# A Minibinder Interface on a Streptomyces LTD Protein

The target is an LTD domain-containing protein from Streptomyces, and the sequence studied may be one domain of it. The site consists mostly of loops and is rich in arginine.

Target sequence: MSASVSVTARRLTAAAATAAALIGVTALPASAADHHQRSYRQSVVISGVHLDHQARDHRSNRVLNREWVEITNNTRHDVNLSGWTLSDRHGHTYTFHHYRLDGRATVRVHTGYGRDTRTDLYQDRRTPIWDRHADTATLRNDHHRVVDHIGWDNTRRGDRDDRRHAHHR

Starting minibinder, 87 residues: MSEMEELEKFVEELSKERGISITLELKKFPEGVTVLFVEKEDGSRLNILRFESGEYEIYLADKNGNILHERDAKTLEDAKEFIKKIL

Folding the sequences together gives this model.
């Protein structure tokens, strides 16, 4: 007699797969110190931005999902993020849908396609969002008020700002 | 039946033949992208994307997100063959 075979029909399960490894993403040092000191006085914060500075293939989904923004709820209570938005400096906007962030929990918002879980959400985009050289992530609540923002500038200190002078040359 | 619906049935039948417990979700996204999400009982995830071009991106990640196997495929049959190797 053959052993019973377990074949599972489609399910929406919240078995959170965590552990998107931080390897291969660059931490953003310029904003960390000031942001960390304020995080325990703010209820919901952007707690990290992870970018893959070495990616050669920006079109693959597996590479797109190496970029994410972490959002942390610093309160003891669930916060309903439904209708909140996360946007880059150019206004590319992700809207949270039907999502409550548990007290003291962190969620990762990935750029590419994926199945949403309690810990990992997906913007379902085909192209990168976050500019590795310079950008700002802005979190707004469902009344369009800025809740938090974090900016980075990975051009080296002492490098000239050619953007402002490119047109005069 | 679409190619991704056929692929969903293929994965379901293959898992049954091998005694592997999986969950499946086939989801359509804008711009002609369809994804078959497969989660194994051990928490590893097989992601099969089909783009509007007809090309496939296929990768298996462990429960921690480390990529174990990956391949791009140009045809449904090549996709099936790779899935047989890694499921």
């Amino acid at each position: 007699m053959s052993a019973s075979v377990s074949v599972t029909a489609r399910r929406l399960t919240a078995a959170a797969a965590t552990a998107a490894a931080l390897i291969g993403v660059t931490a953003l040092p310029a904003s960390a110190a000031d942001h960390h000191q304020r995080s325990y006085r703010q209820s919901v914060v952007i707690s990290g931005v992870h970018l893959d500075h070495q990616a050669r293939d920006h079109r693959s989904n597996r590479v797109l999902n190496r970029e994410w923004v972490e959002i942390t709820n610093n309160t003891r209570h669930d916060v309903n993020l439904s209708g909140w938005t996360l946007s880059d400096r150019h206004g590319h906007t992700y809207t949270f849908h039907h999502y409550r962030l548990d007290g003291r929990a962190t969620v990762r918002v990935h750029t590419g396609y994926g199945r949403d879980t309690r810990t990992d959400l997906y913007q379902d985009r085909r192209t990168p969002i976050w500019d590795r050289h310079a950008d700002t992530a802005t979190l707004r609540n469902d009344h369009h008020r800025v809740v938090d923002h974090i900016g980075w500038d990975n051009t080296r200190r002492g490098d000239r700002d050619d953007r402002r002078h490119a047109h005069h040359r | 039946m679409s190619e991704m619906e056929e692929l969903e049935k293929f994965v379901e039948e293959l898992s049954k033949e091998r005694g592997i417990s999986i969950t499946l979700e086939l989801k359509k996204f804008p711009e002609g992208v369809t994804v078959l999400f497969v989660e194994k009982e051990d928490g590893s995830r097989l992601n099969i994307l089909r783009f509007e071009s007809g090309e496939y991106e296929i990768y298996l990640a462990d429960k921690n997100g480390n990529i174990l196997h990956e391949r791009d495929a140009k045809t449904l049959e090549d996709a099936k063959e790779f899935i047989k190797k890694i499921l």

All structures and effects on binding described here are computed, and none is measured. Each variant is built on the running best, initially the starting design, and compared with it.

## The first two strands

The first variant is E25->R/E31->P. Binder E25 forms a salt bridge with target R115, while E31, in a binder loop, grazes target R126. The model says that the pair greatly weakens the interface. No reliable pose emerges; repulsion between the new arginine and target R115 is plausible, but the two replacements cannot be separated.

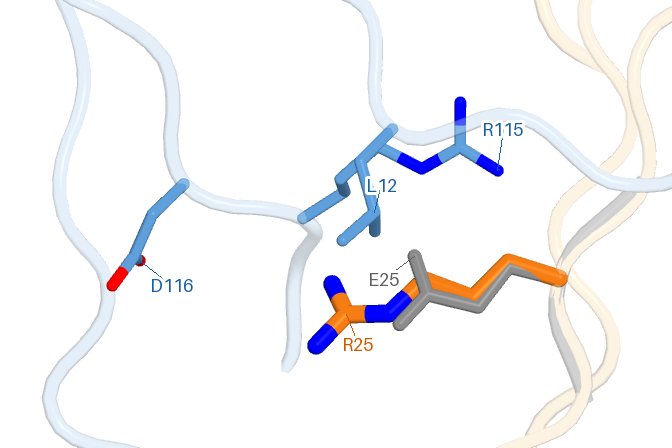
E25->R is overlaid on the earlier pose near target L12, R115 and D116, with the old side chain gray, the new one orange and target residues blue. Throughout, dashed lines are the polar contacts of just the one model drawn; some don't hold up in repeat predictions, and the text doesn't count them.

F29->D replaces a first-strand ring that rests against target Y113 and D124. This change is predicted to reduce affinity sharply. The aspartate hydrogen-bonds to Y113, and in a shifted pose binder K27 reaches target G114 and D124. These polar contacts apparently cannot make up for the lost aromatic packing.

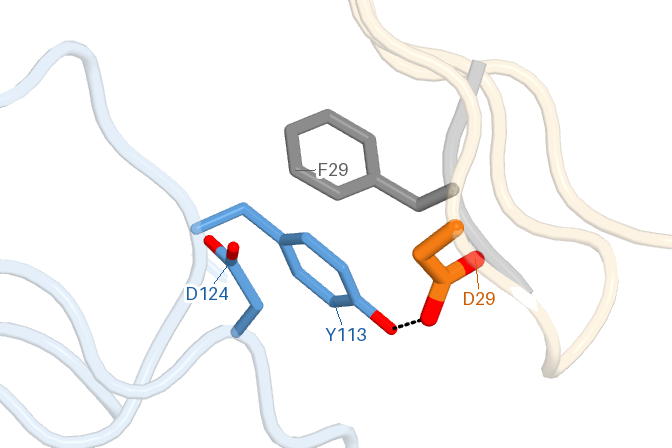
F29->D is shown with target Y113 and D124.

F29->D/F37->Y also replaces a second-strand ring lying against target G114 and R115. In predicted binding, this is a step backward from the running best, though a smaller one than F29->D alone. The pose shifts, and binder Y37 keeps the packing while hydrogen-bonding to the G114 backbone, which may offset part of the loss.

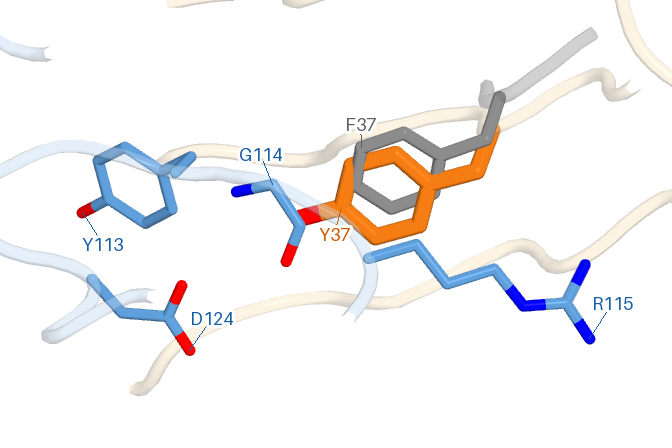
F37->Y is shown with target Y113, G114, R115 and D124.

T23->D alters a first-strand threonine in marginal contact with target A9, R11 and R115. Relative to the running best, it is expected to bind better, and it is carried forward. The pose adjusts and the aspartate forms a salt bridge with R115, suggesting that this arginine can use another acidic partner.

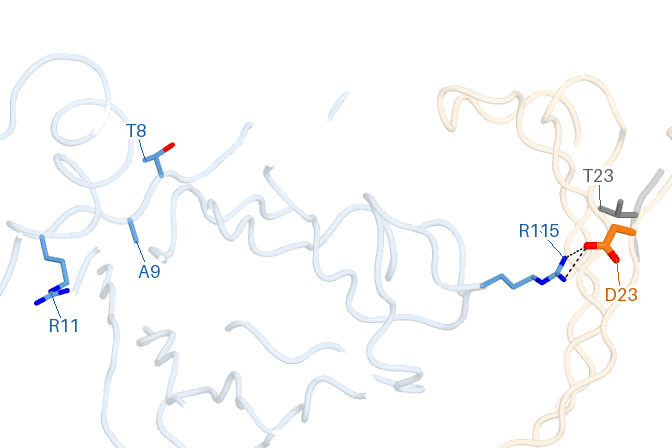
T23->D is shown with target T8, A9, R11 and R115.

## Across the sheet and an adjoining loop

In R45->H/E57->R, binder R45 only brushes target R115, T117 and Y122, whereas binder E57 lies against target S60 and N61 and hydrogen-bonds to the backbone of N61 and R62. The computed call is that binding is far down. The binder docks differently, with H45 at target N74 and R104, and R57 paired with target D120 but close to the like-charged R108. Losing the glutamate's backbone bonds may contribute, although neither replacement is isolated.

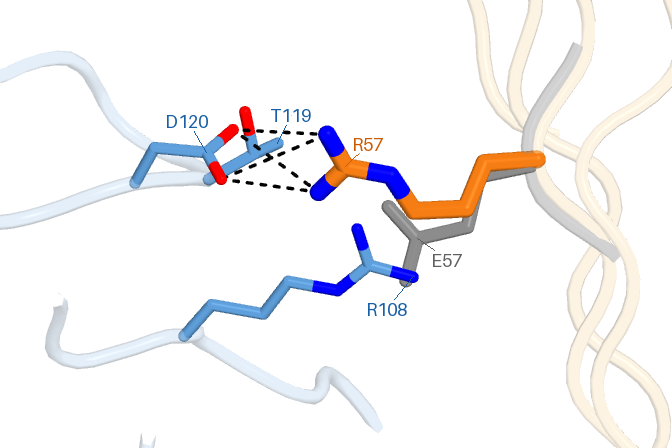
E57->R is shown near target R108, T119 and D120, with the old binder overlaid on the new pose.

S21->T changes a binder loop residue that has no lasting contact with the target. The model leaves the interface about as strong as before, and the serine stays. Threonine makes no stable contact either, which probably explains the indifference.

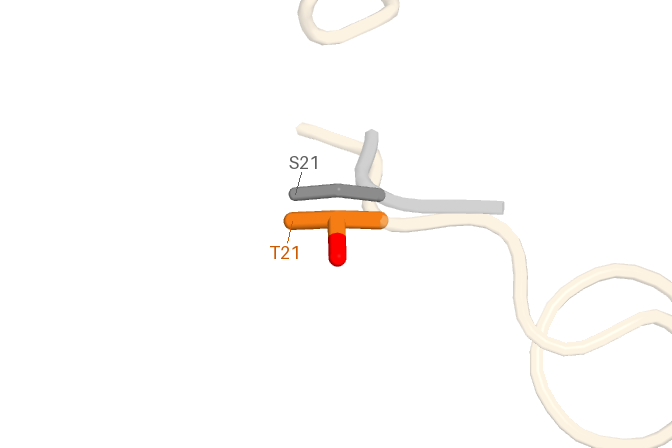
S21->T is shown with no target residue near enough to draw.

E25->H replaces one of the binder's salt-bridge partners for target R115. For the complex, this is predicted to be a strongly affinity-reducing change. Histidine still touches R115 but, being mostly neutral, forms no salt bridge. The charge here seems to matter even with binder D23 nearby.

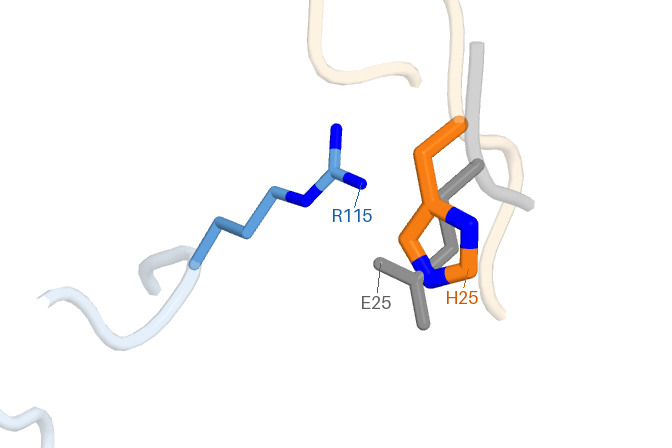
E25->H is shown with target R115.

D23->Q exchanges the neighboring acid, also paired with target R115, for an amide. In terms of modelled binding, it falls behind the running best. Glutamine holds no persistent contact, supporting the inference that position 23 contributes through its charge.

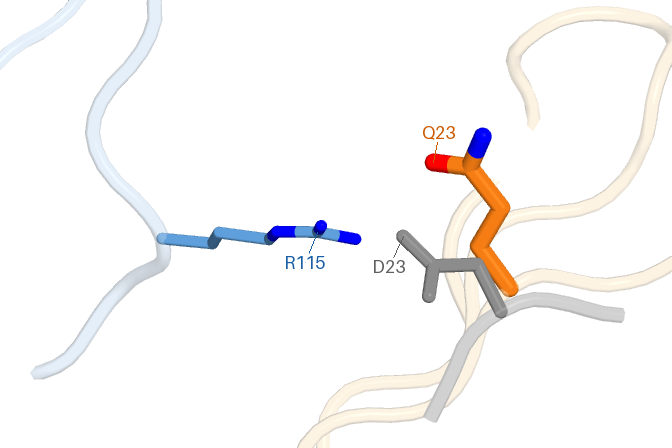
D23->Q is shown with target R115.

## The surface facing target Y113, N61 and R62

V35->I/E57->Y enlarges a second-strand valine that touches target Y113 and replaces the glutamate bonded to the backbone of target N61 and R62. Relative to the running best, it is expected to bind far worse. The model finds no dependable pose, so crowding at Y113 and lost backbone bonds both remain conjectures.

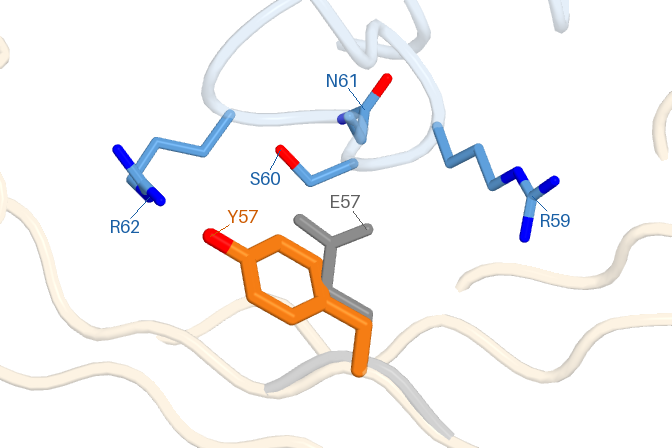
E57->Y is overlaid on the earlier pose near target R59, S60, N61 and R62.

R45->Y/L49->Q alters the binder's third strand, where R45 skims target R115, T117 and Y122, and L49 sits against target N61 and Y113. The prediction is a steep fall in binding. No pose is trustworthy; a polar amide may suit the leucine's packed position poorly, but the tyrosine could also be responsible.

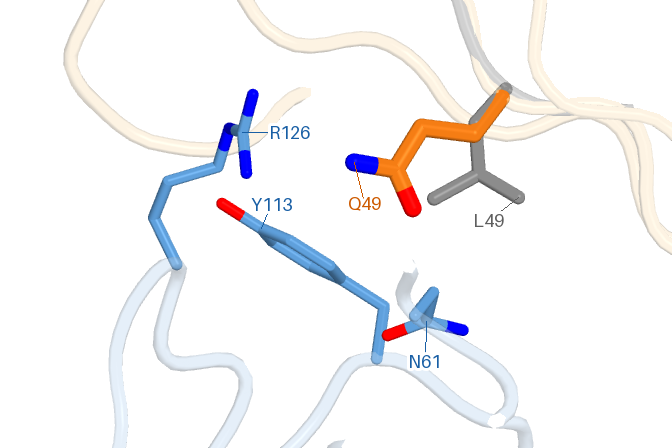
L49->Q is overlaid on the earlier pose near target N61, Y113 and R126.

E70->K reverses the charge of a fifth-strand residue that touches target R62 and forms a salt bridge with it. According to the model, the interface keeps about the same strength, and the running best stands. In a shifted pose, lysine lies against R62 despite their like charges, so this particular salt bridge appears dispensable.

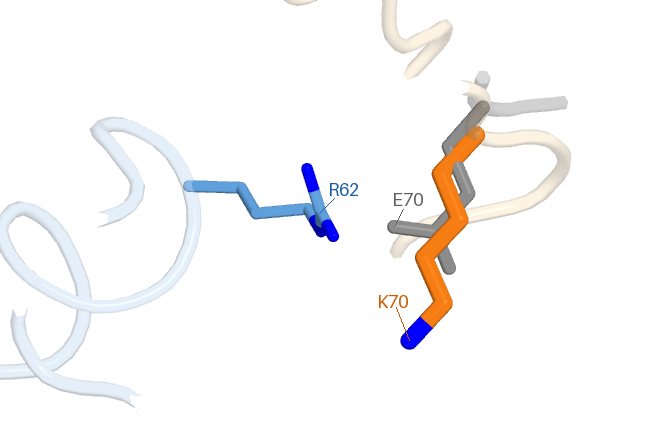
E70->K is shown with target R62.

F29->W/L49->S changes two binder residues that contact target Y113, the first also meeting target D124 and the second target N61. The variant brings a large predicted loss of affinity and cannot be placed with confidence. Tryptophan may be too bulky, serine may leave a gap, or both.

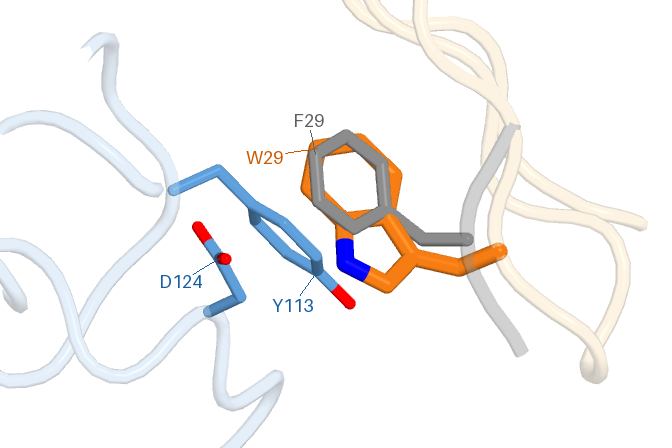
F29->W is overlaid on the earlier pose near target Y113 and D124.

## Packing around the target's arginines

F51->D removes a third-strand ring that leans on target R126. In computed binding, it is a long step backward. Although aspartate could in principle pair with arginine, it makes no stable contact. The pose shifts, binder E57 loses its bond to the target R62 backbone, and binder Y59 loses its bond to target N61. The ring therefore seems to help hold these neighbors in place.

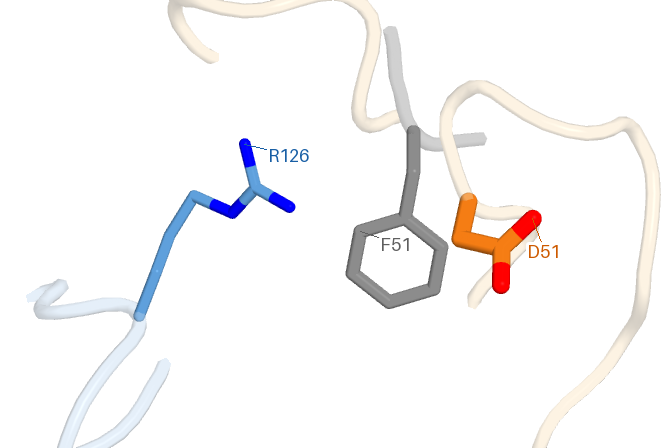
F51->D is shown with target R126.

F37->Y/R45->M replaces the ring against target G114 and R115, together with the arginine loosely touching target R115, T117 and Y122. The variant is expected to bind better than the running best, and both replacements join D23. In the adjusted pose, binder Y37 hydrogen-bonds to the G114 backbone, M45 lies against R115, and binder E39 gains a salt bridge to R115. The earlier comparison of the D29 variants suggests a benefit from tyrosine. Removing a positive charge near R115 may also help, but methionine's share is unknown.

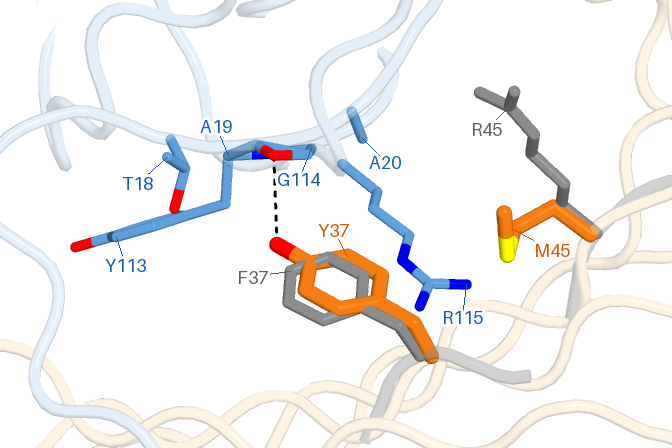
F37->Y/R45->M is shown near target Y113, G114 and R115, with the old binder overlaid on the new pose.

E57->K reverses a fourth-strand charge. In the running best, this glutamate contacts target S60, bonds to the backbone of target N61 and R62, and forms a salt bridge with R62. The modelled call is that binding drops heavily. The binder adopts another pose, in which lysine has no lasting partner. Lysine cannot accept hydrogen bonds and would repel R62, a likely reason that also fits the earlier arginine variant.

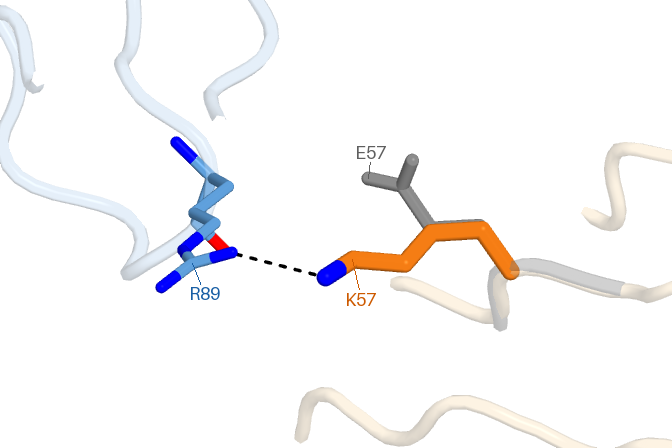
E57->K is shown near target R89, with the old binder overlaid on the new pose.

F51->Y adds a hydroxyl to the binder ring beside target R126. The model finds the interface about equally strong, so phenylalanine is retained. With a shift in pose, tyrosine preserves the R126 packing and bonds to the backbone of target N61. The ring appears to be what matters, since the extra bond brings no evident gain.

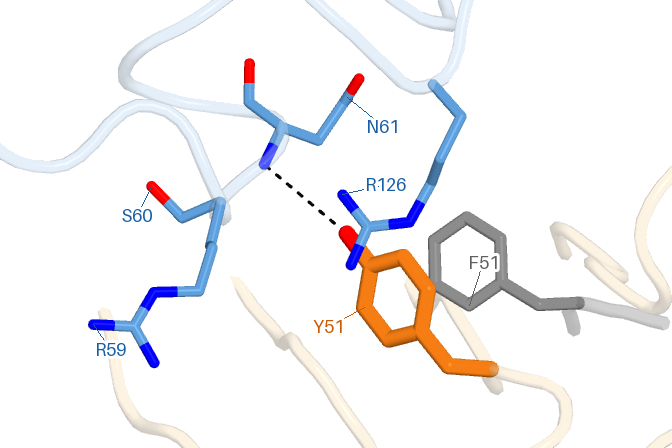
F51->Y is shown with target R59, S60, N61 and R126.

I20->P/F29->Y alters a binder loop residue that grazes target V5 and S6, and the ring against target Y113 and D124. In predicted binding it is neither a gain nor a loss, and it is not adopted. The pose shifts, proline makes no stable contact, and binder I67 leaves target R62. Tyrosine keeps both of the ring's contacts, which may explain the tolerance.

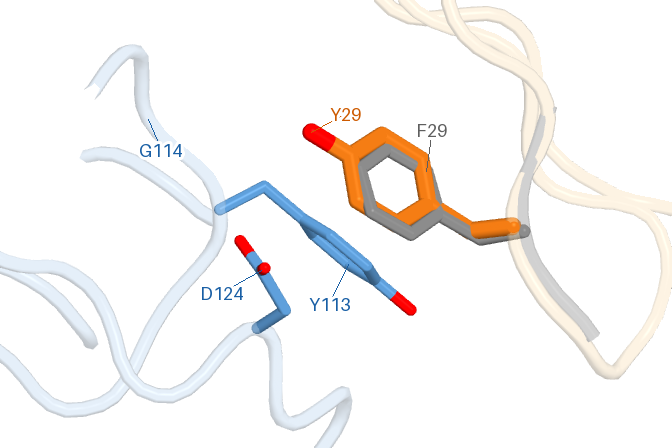
F29->Y is shown near target Y113, G114 and D124, with the old binder overlaid on the new pose.

## The interface as a whole

The best design overall carries T23->D/F37->Y/R45->M. It is predicted to bind far better than the start, with a confidently modelled interface.

Final sequence: MSEMEELEKFVEELSKERGISIDLELKKFPEGVTVLYVEKEDGSMLNILRFESGEYEIYLADKNGNILHERDAKTLEDAKEFIKKIL

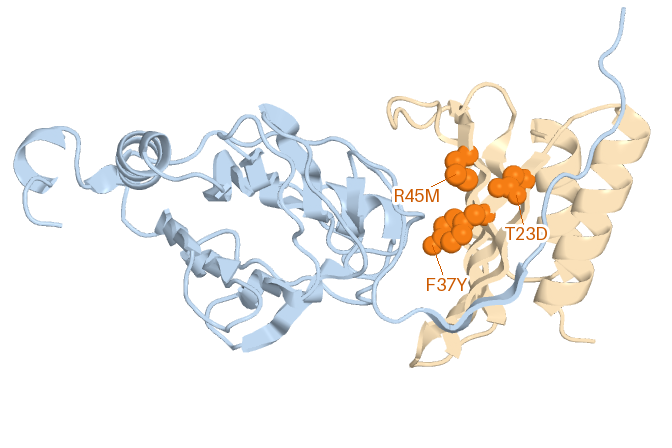
The final complex is shown with the target pale blue, the binder pale orange and the side chains that differ from the start as orange spheres.

The predictions favor a binder that surrounds target R115 with acids, notably D23 and E25, accompanied by E39 and the pairing of Y37 with M45. They also favor glutamate at binder position 57, where it meets the backbone of target N61 and R62. Charge matters less at binder position 70. Binder E12, K16 and I22 contact the target's N-terminal segment, but their importance is untested.

For packing, the predictions favor phenylalanine or tyrosine at binder position 29, against target Y113, and at position 51, against target R126. Keeping the hydrophobic binder residues V35 and L49 is prudent, although the evidence comes only from paired replacements. The changes to avoid are neutralizing or reversing the acids at binder positions 23, 25 and 57, and trading the rings at 29 or 51 for aspartate, even when an arginine lies opposite.